A tryptophan at the end of a strand is the landmark of this site on the pyridoxamine 5'-phosphate oxidase N-terminal domain-containing protein from Kutzneria. The starting design, a 73-residue minibinder, lays a loop against it and reaches neighbouring target helices with its own. All structures and binding outcomes here are computed, not measured.

Target sequence: MDLPEQAARRLAEERFLWLTTITASGAPAPTPVWFVPQGADLVVYSEPNARKIANIERQPLVSAHFNADPEGHEIVVLHCRAQVERGVSVAAHTEYLAKYREGLAALGQTVEQADQLYTVRLRLTPRRVWLGPEAPAG

Starting binder: SEYEYINAIDLSPKSVMIIVKNTKKKYGKEAAKKRLKELAEAFLQQQGNMVDSEEEFEELKKEKEDLLKELED

Folding the sequences together gives this model.
Amino acid sequence: MDLPEQAARRLAEERFLWLTTITASGAPAPTPVWFVPQGADLVVYSEPNARKIANIERQPLVSAHFNADPEGHEIVVLHCRAQVERGVSVAAHTEYLAKYREGLAALGQTVEQADQLYTVRLRLTPRRVWLGPEAPAG
Amino acid sequence: SEYEYINAIDLSPKSVMIIVKNTKKKYGKEAAKKRLKELAEAFLQQQGNMVDSEEEFEELKKEKEDLLKELED
């Protein structure tokens, strides 16, 4: 799916997004995640026992959205199908490290430690996009 | 800034202990115990937000309890 330019711009500029997965009882569970775009997809790195993985394995239809501005402008919501890829190396993902190396250091983690922890990649393939109005230009 | 997005990565017993051991090396055992308590609670809150059965939540509470024992003696 080719994303509209507004959505593509937010994916390039934003530092986190809200990933909403579905619990075993069918309830929505949003959580903030780090992400990078990769081709037509978004990828999120996760530790193998994170509960959002179990949610995705039960229900792979998820949503990804960004914060809007305080007036409700700049809404971008991606309706995605998620795939769980195991045994991956975050250290091999140059663009991810460029974006998040400082965040890992703030957590006291080296890249080598992160590579041992975050061995699951969640691949989010957008299926539908909802765009709200942009903030008024000056 | 980079610190505004730091809460968007998973915590687990393994990741918490990596952070706590680095804190112990740099700042000593008492700082590490304090950090462990903070991160163990953060782990429970983060992962507990993703579940809604009593069984799943009790599993997380037990993981937190086991984690809090890591620096005893």

Mutations are always in the binder, and the residues they contact are always the target's. The starting design is the first lead.

The first variant is A8Y+I19D+D52S+E56Y. Loop residue A8 lies against target P32, V33 and W34, sharing a backbone hydrogen bond with W34. I19 touches L107, D52 hydrogen-bonds to T23 and S25, and E56 grazes R58. The variant is predicted to be a far worse binder than the current lead, with no reliable pose. Placing a charge against leucine and shortening residue 52 are both plausible costs.

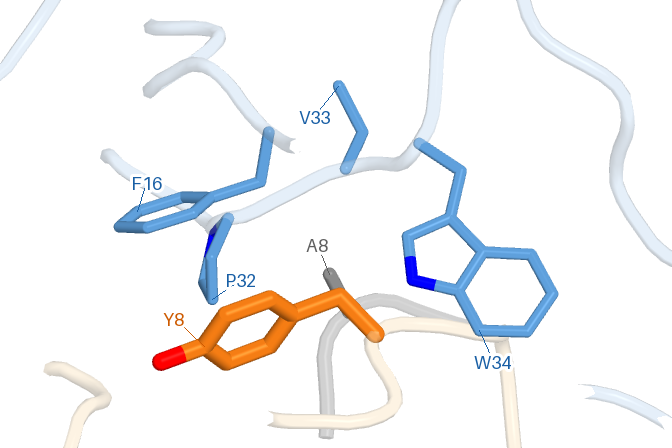
A8Y beside target P32, V33 and W34, with the old side chain gray, the new one orange and the target blue. Each close-up shows one of several predicted models, with close polar atoms joined by dashes; the text goes by what most predictions agree on, which may be fewer bonds.

In S15A+I19G+V51P, the old serine skims target Q109, L117 and Y118, the isoleucine meets L107, and the valine rests on R51. Against the current lead, predicted affinity drops sharply and the placement becomes uncertain. Glycine removes a nonpolar contact and may weaken helix 2.

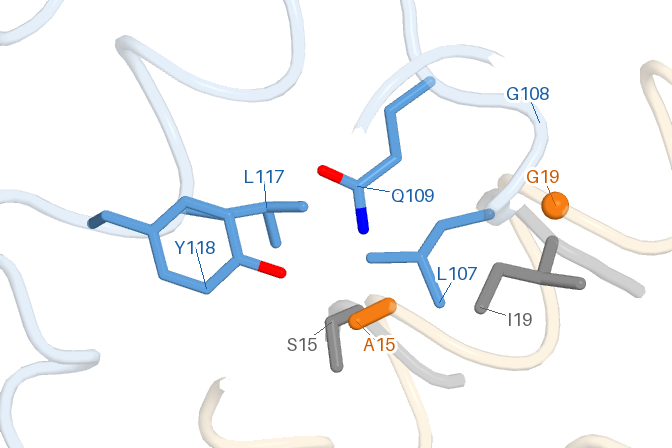
S15A and I19G near target L107, L117 and Y118.

I19M+M50Q+F57Y changes the L107 contact, a helix 3 methionine lying on target A29, T31, R51 and K52, and a phenylalanine off the interface. Predicted affinity is maintained, and the lead stays. M19 still reaches L107. Q50 hydrogen-bonds to T21 and the P30 backbone, while binder N49 loses its bond to P30, perhaps an even exchange.

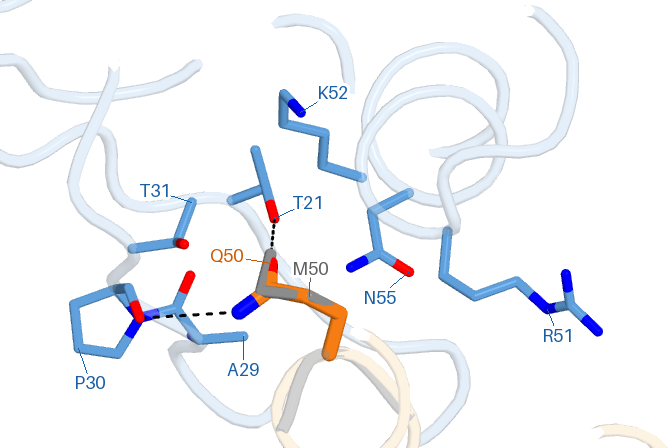
M50Q among target T21, A29, P30, T31 and R51.

Y5I+I6V+D10W alters helix 1 and the following loop. Y5 touches target R15, F16 and W34, and I6 touches L107. D10 hydrogen-bonds to S46 and the E47 backbone and forms a salt bridge with K52. Predicted binding worsens greatly, without a dependable pose. Tryptophan is probably too bulky for this polar niche, though helix 1 also loses nonpolar surface.

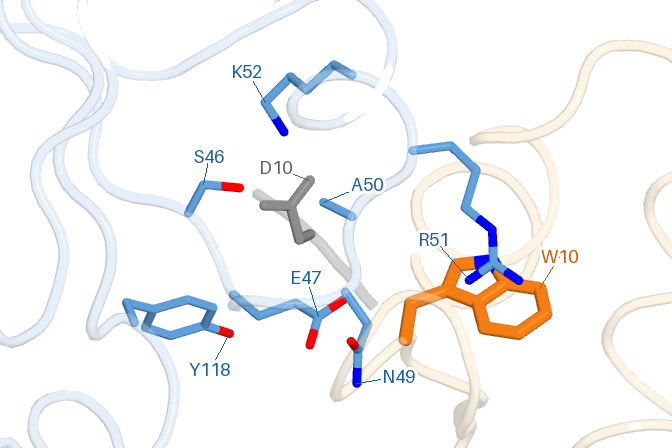
D10W near target S46, E47 and K52, overlaid on the earlier pose.

L11I+Q47N+M50Q pairs the same replacement of M50 with changes to L11, which has no lasting contact, and Q47, which bonds to the backbone of target R51. This variant is predicted to bind better and becomes the lead. Q50 bonds to the P30 backbone, while I11 and N47 barely reach the target. Binder I19 adds contacts with G108 and Q109, and N22 bonds to Q113, but helix 4 loses its salt bridges to R51. Helix 2 may simply sit better, with no single mutation clearly responsible.

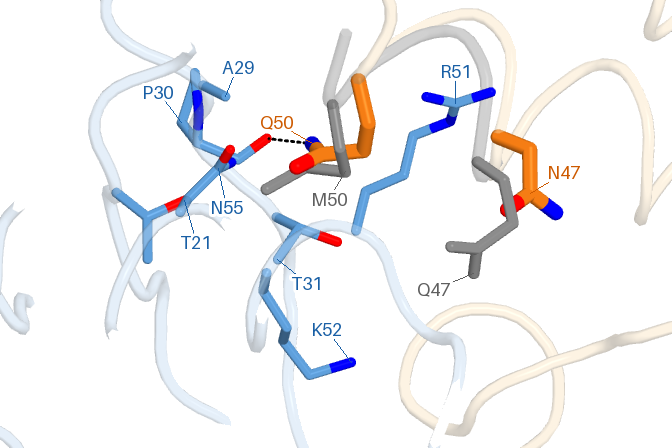
M50Q and Q47N near target P30, R51 and N55.

D10R+I19L+D52N replaces the aspartate paired with target K52, the isoleucine against L107, G108 and Q109, and the aspartate bonded to T23, A24 and S25. Relative to the current lead, it lowers predicted affinity drastically and leaves no trustworthy pose. Arginine brings bulk and positive charge next to K52, and asparagine may accept the hydroxyls' hydrogen bonds less well than aspartate.

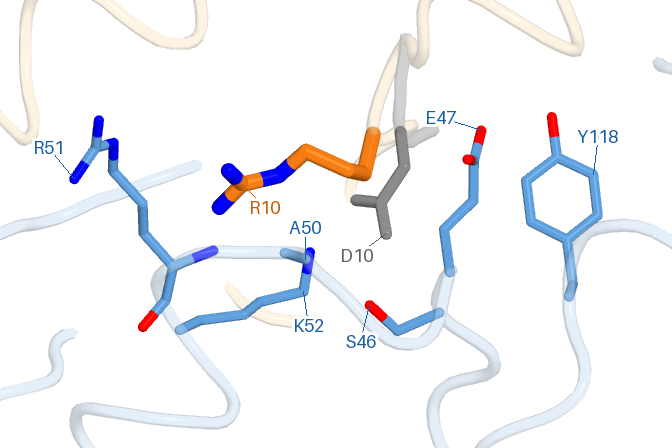
D10R near target S46, E47 and K52, superposed on the earlier pose.

D10S+K24E+F57Y shrinks the aspartate at target S46, E47 and K52 and changes two residues away from the interface. Expected affinity is maintained, so the lead is unchanged. S10 keeps the bond to the E47 backbone but loses the salt bridge, which appears dispensable. Binder S12 gains a backbone bond to E47, while Y5 lets go of R15.

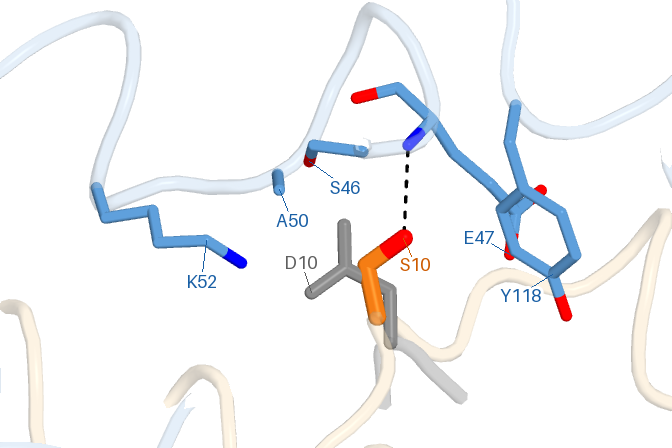
D10S beside target S46, E47 and K52.

D10S+I19M+V51I repeats that serine and changes the residues resting on target L107 and R51. Predicted binding improves, and all three mutations carry forward. M19 and I51 keep those partners, and binder S12 and N47 gain bonds to the backbones of E47 and R51. Since D10S and I19M each appeared in a neutral variant, the gain may come from the larger I51 or from the combination.

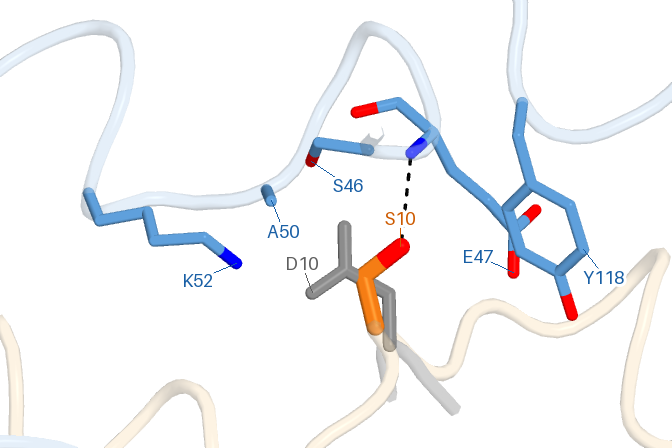
D10S with target S46, E47, A50 and Y118.

In Y5L+S15H+D52E+E63I, Y5 touches target F16, S15 bonds to E47 beside L117, D52 bonds to T23 and S25, and E63 pairs with R51. The variant is modelled as a much poorer binder than the current lead, with no settled pose. Histidine may crowd the serine's space, and glutamate may overshoot the target hydroxyls despite keeping the charge.

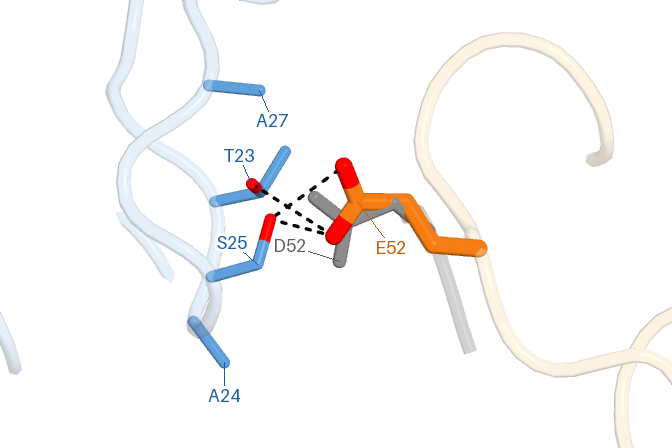
D52E near target T23, A24 and S25.

I6M+K14Y+Q50Y replaces I6 on target L107, K14 on L117, and Q50, now bonded to T21, A29 and N55. With the current lead as baseline, predicted affinity falls steeply. M6 hardly reaches L107, and Y14 still meets L117. Y50 fills the glutamine's place without its hydrogen bonds, a likely part of the loss.

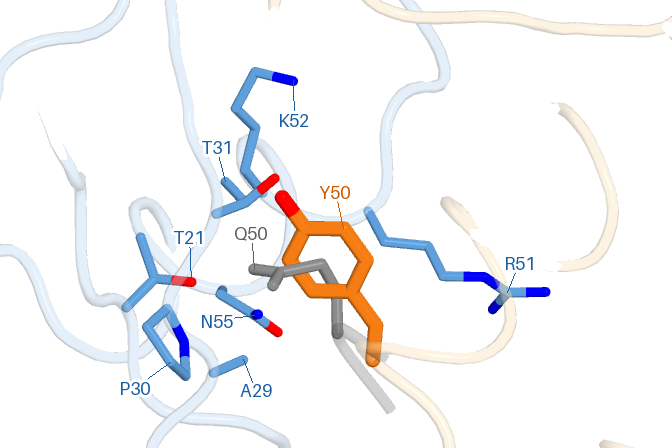
Q50Y among target T21, A29, T31 and N55.

S12A+I18T+N22M+E63A changes a serine bonded to target E47, an isoleucine on Q113 and L117, an asparagine against G108, and a salt bridge partner of R51. Computed affinity decreases greatly, and no pose is convincing. Losing the serine hydroxyl and some nonpolar cover over L117 could both contribute.

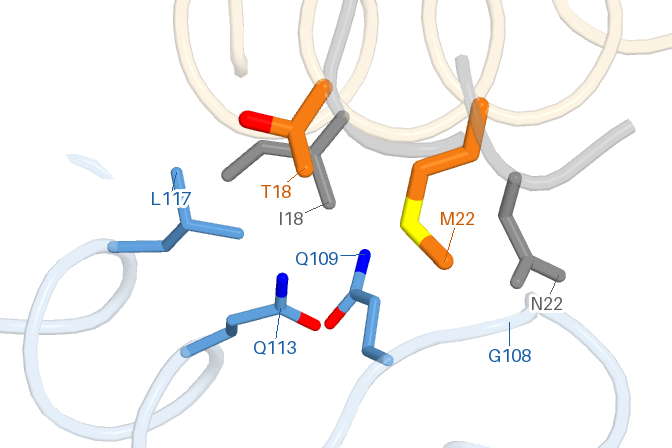
I18T and N22M near target G108, Q113 and L117, overlaid on the earlier pose.

E2A+K21Y+A31E+R35Y changes four helical residues, none in steady contact with the target. Predicted binding improves, making this the current lead. A2 and Y35 both settle against target L107, and Y35 also bonds to its backbone. Binder I9 touches L107 too, and N22 bonds to G108 and Q113. Surrounding the leucine with uncharged side chains probably helps, although Y21 and E31, still off the interface, could act indirectly.

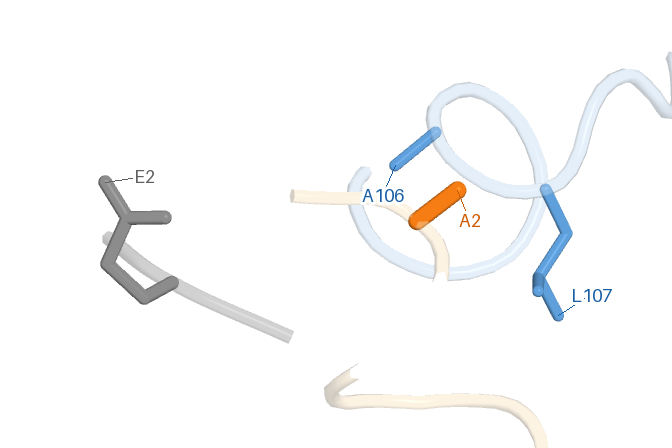
E2A beside target A106 and L107, with the old binder laid onto the new pose.

A2E+S12E+M19L+N22T alters A2 and M19 on target L107, S12 at E47, and N22 at G108 and Q113. It is expected to be a far weaker binder than the current lead and has no reliable placement. Earlier leads tolerated E2, so a stronger suspect is E12, which would face the like charge of E47.

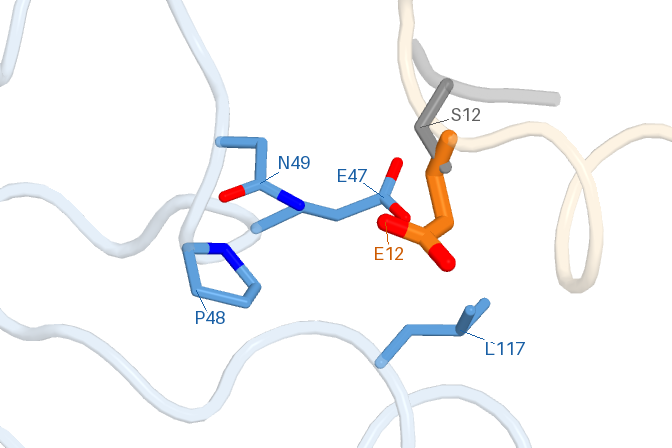
S12E near target E47, P48 and N49, superposed on the earlier pose.

S10D+I11L+K14E+Y21R reverts S10, which lies by target S46, E47 and Y118, and I11, which grazes E47. It also changes K14 on L117 and the noncontacting Y21. Compared with the current lead, predicted affinity is much lower. D10 regains the K52 salt bridge and E14 still touches L117, but binder N47 loses R51. These contacts explain little, though added negative charge near target E47 may be unfavorable.

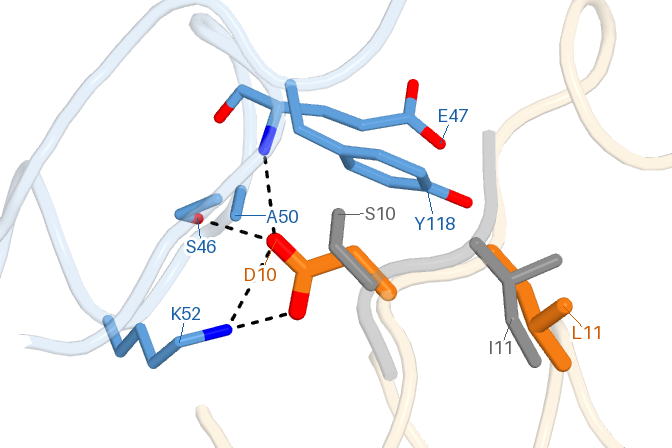
S10D and I11L near target S46, E47 and K52.

A8W+K14I+N47Q changes the residues against target W34, L117 and R51, respectively. Predicted affinity decreases sharply. W8 keeps the backbone bond to W34 but loses V33, while I14 and Q47 keep their partners. Elsewhere, binder I9 leaves L107, and S12 and Y35 lose bonds to the target backbone. The large ring may displace the loop, or the missing lysine may matter.

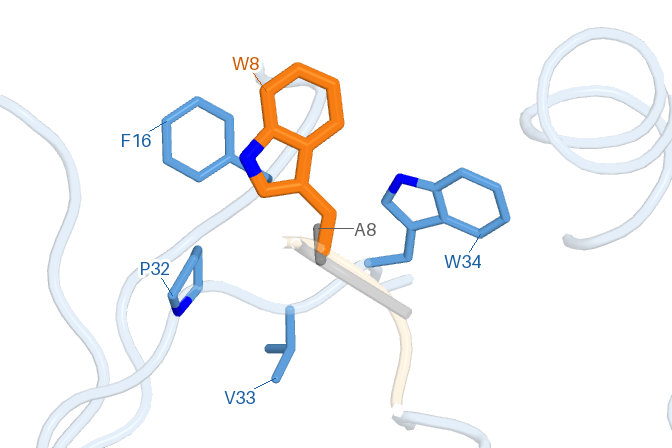
A8W against target F16, P32, V33 and W34.

S10R+K14Y+N22Y+E63Q puts large side chains where S10 meets target S46 and E47, K14 meets L117, and N22 bonds to G108 and Q113. It also neutralizes a partner of R51. Modelled binding worsens severely, with no credible pose. Crowding at position 10 would fit the earlier arginine and tryptophan results.

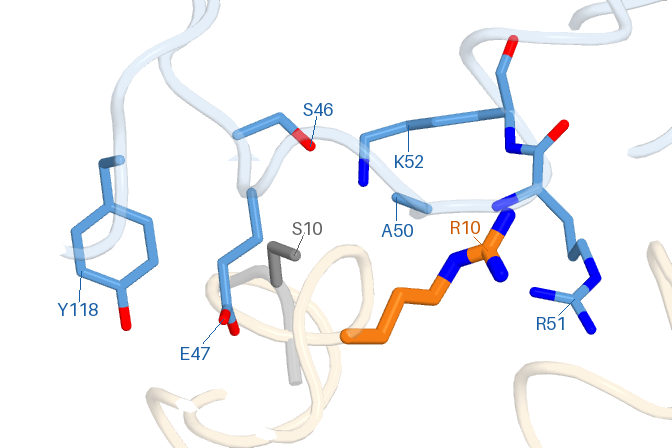
S10R near target S46, E47 and K52, overlaid on the earlier pose.

A8V+M19H+Y35I replaces the alanine beside target W34 and two residues covering L107. The variant is predicted to bind worse than the current lead. V8 keeps the W34 backbone bond and reaches F16, but H19 only brushes L107 and I35 loses contact. Binder N22 also loses its bond to Q113. Uncovering the leucine is a likely cost.

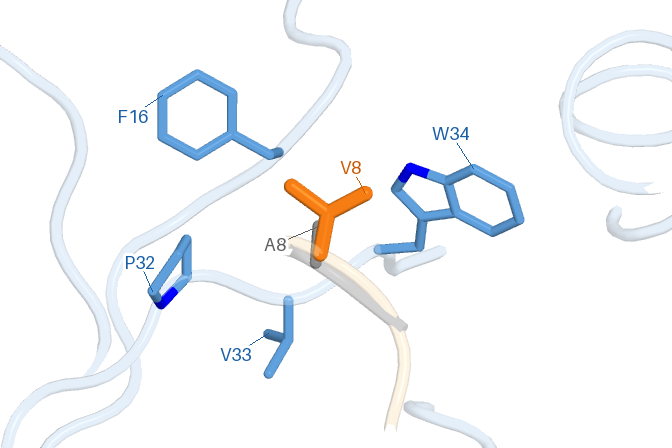
A8V against target F16, P32 and W34.

A2Q+A8L+N22S+Y35H changes A2 and Y35 at target L107, A8 at W34, and N22 at G108 and Q113. Predicted affinity stays about level with the current lead, which is retained. L8 reaches F16 and keeps the backbone bond. Q2 barely meets L107, H35 makes no steady contact, and S22 touches G108 without the old hydrogen bonds. The leucine may offset these losses, or those contacts may be optional.

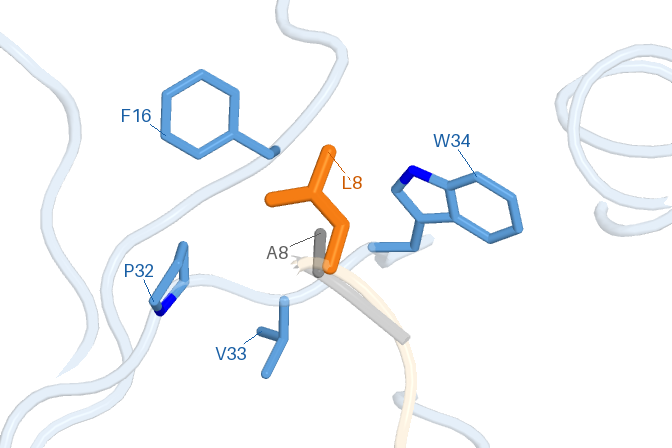
A8L against target F16, P32 and W34.

S10Y+S12T+I51M+E56W changes two serines at target E47, an isoleucine on R51, and a glutamate now paired with R51. Expected affinity decreases greatly, and the pose is unresolved. Extra bulk in the loop beside E47 is again a plausible cause, alongside the lost salt bridge.

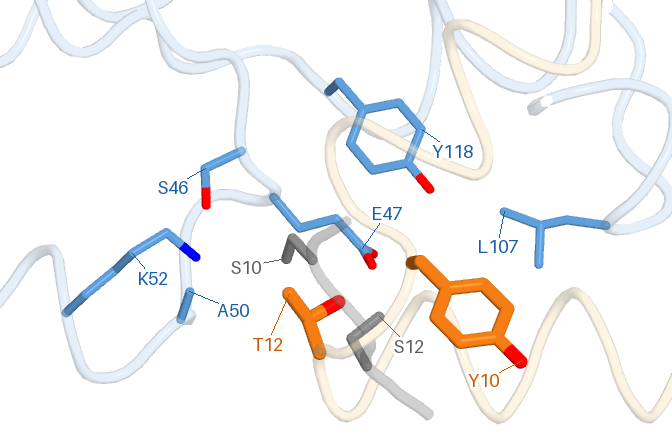
S10Y and S12T near target S46, E47 and Y118, superposed on the earlier pose.

The best design overall is the lead reached with E2A+K21Y+A31E+R35Y, which also carries L11I+Q47N+M50Q and D10S+I19M+V51I. It has a confidently modelled interface and is predicted to bind far better than the start.

Final binder: SAYEYINAISISPKSVMIMVYNTKKKYGKEEAKKYLKELAEAFLQQNGNQIDSEEEFEELKKEKEDLLKELED

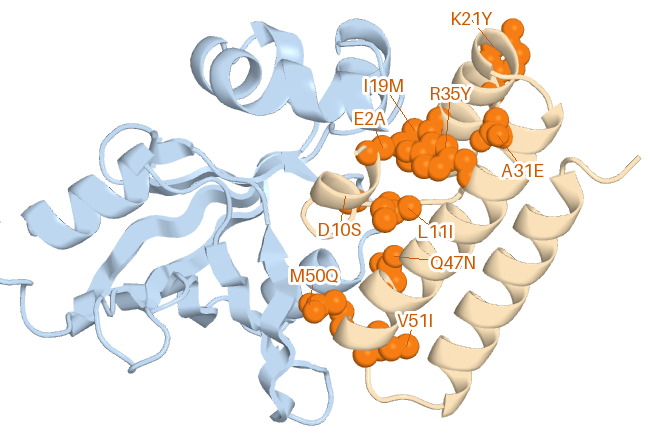
The final complex, with the target pale blue, the binder pale orange and side chains that differ from the start as orange spheres.

Every variant combines mutations, so the preferences of single positions remain inferences. The predictions favor nonpolar cover for target L107, supplied by binder A2, Y5, I6, I9, M19 and Y35, with I18 against target L117. Position 19 works with methionine or isoleucine, whereas even leucine appears only in much weaker variants. The binder loop should keep its backbone bond to target W34, with alanine or leucine at position 8 rather than an aromatic ring.

Near target E47, the predictions favor small polar residues: serine at binder positions 10, 12 and 15, with aspartate also workable at 10 in early leads. Around target R51 they favor binder N47, a hydrogen-bonding Q50, a nonpolar I51, and glutamates at 56 and 63, though those salt bridges come and go. Binder D52 suits the hydroxyls of target T23 and S25. The changes to avoid are bulky residues at binder position 10 and replacements of S12, K14 or D52, all of which accompany large predicted losses whenever they are tried.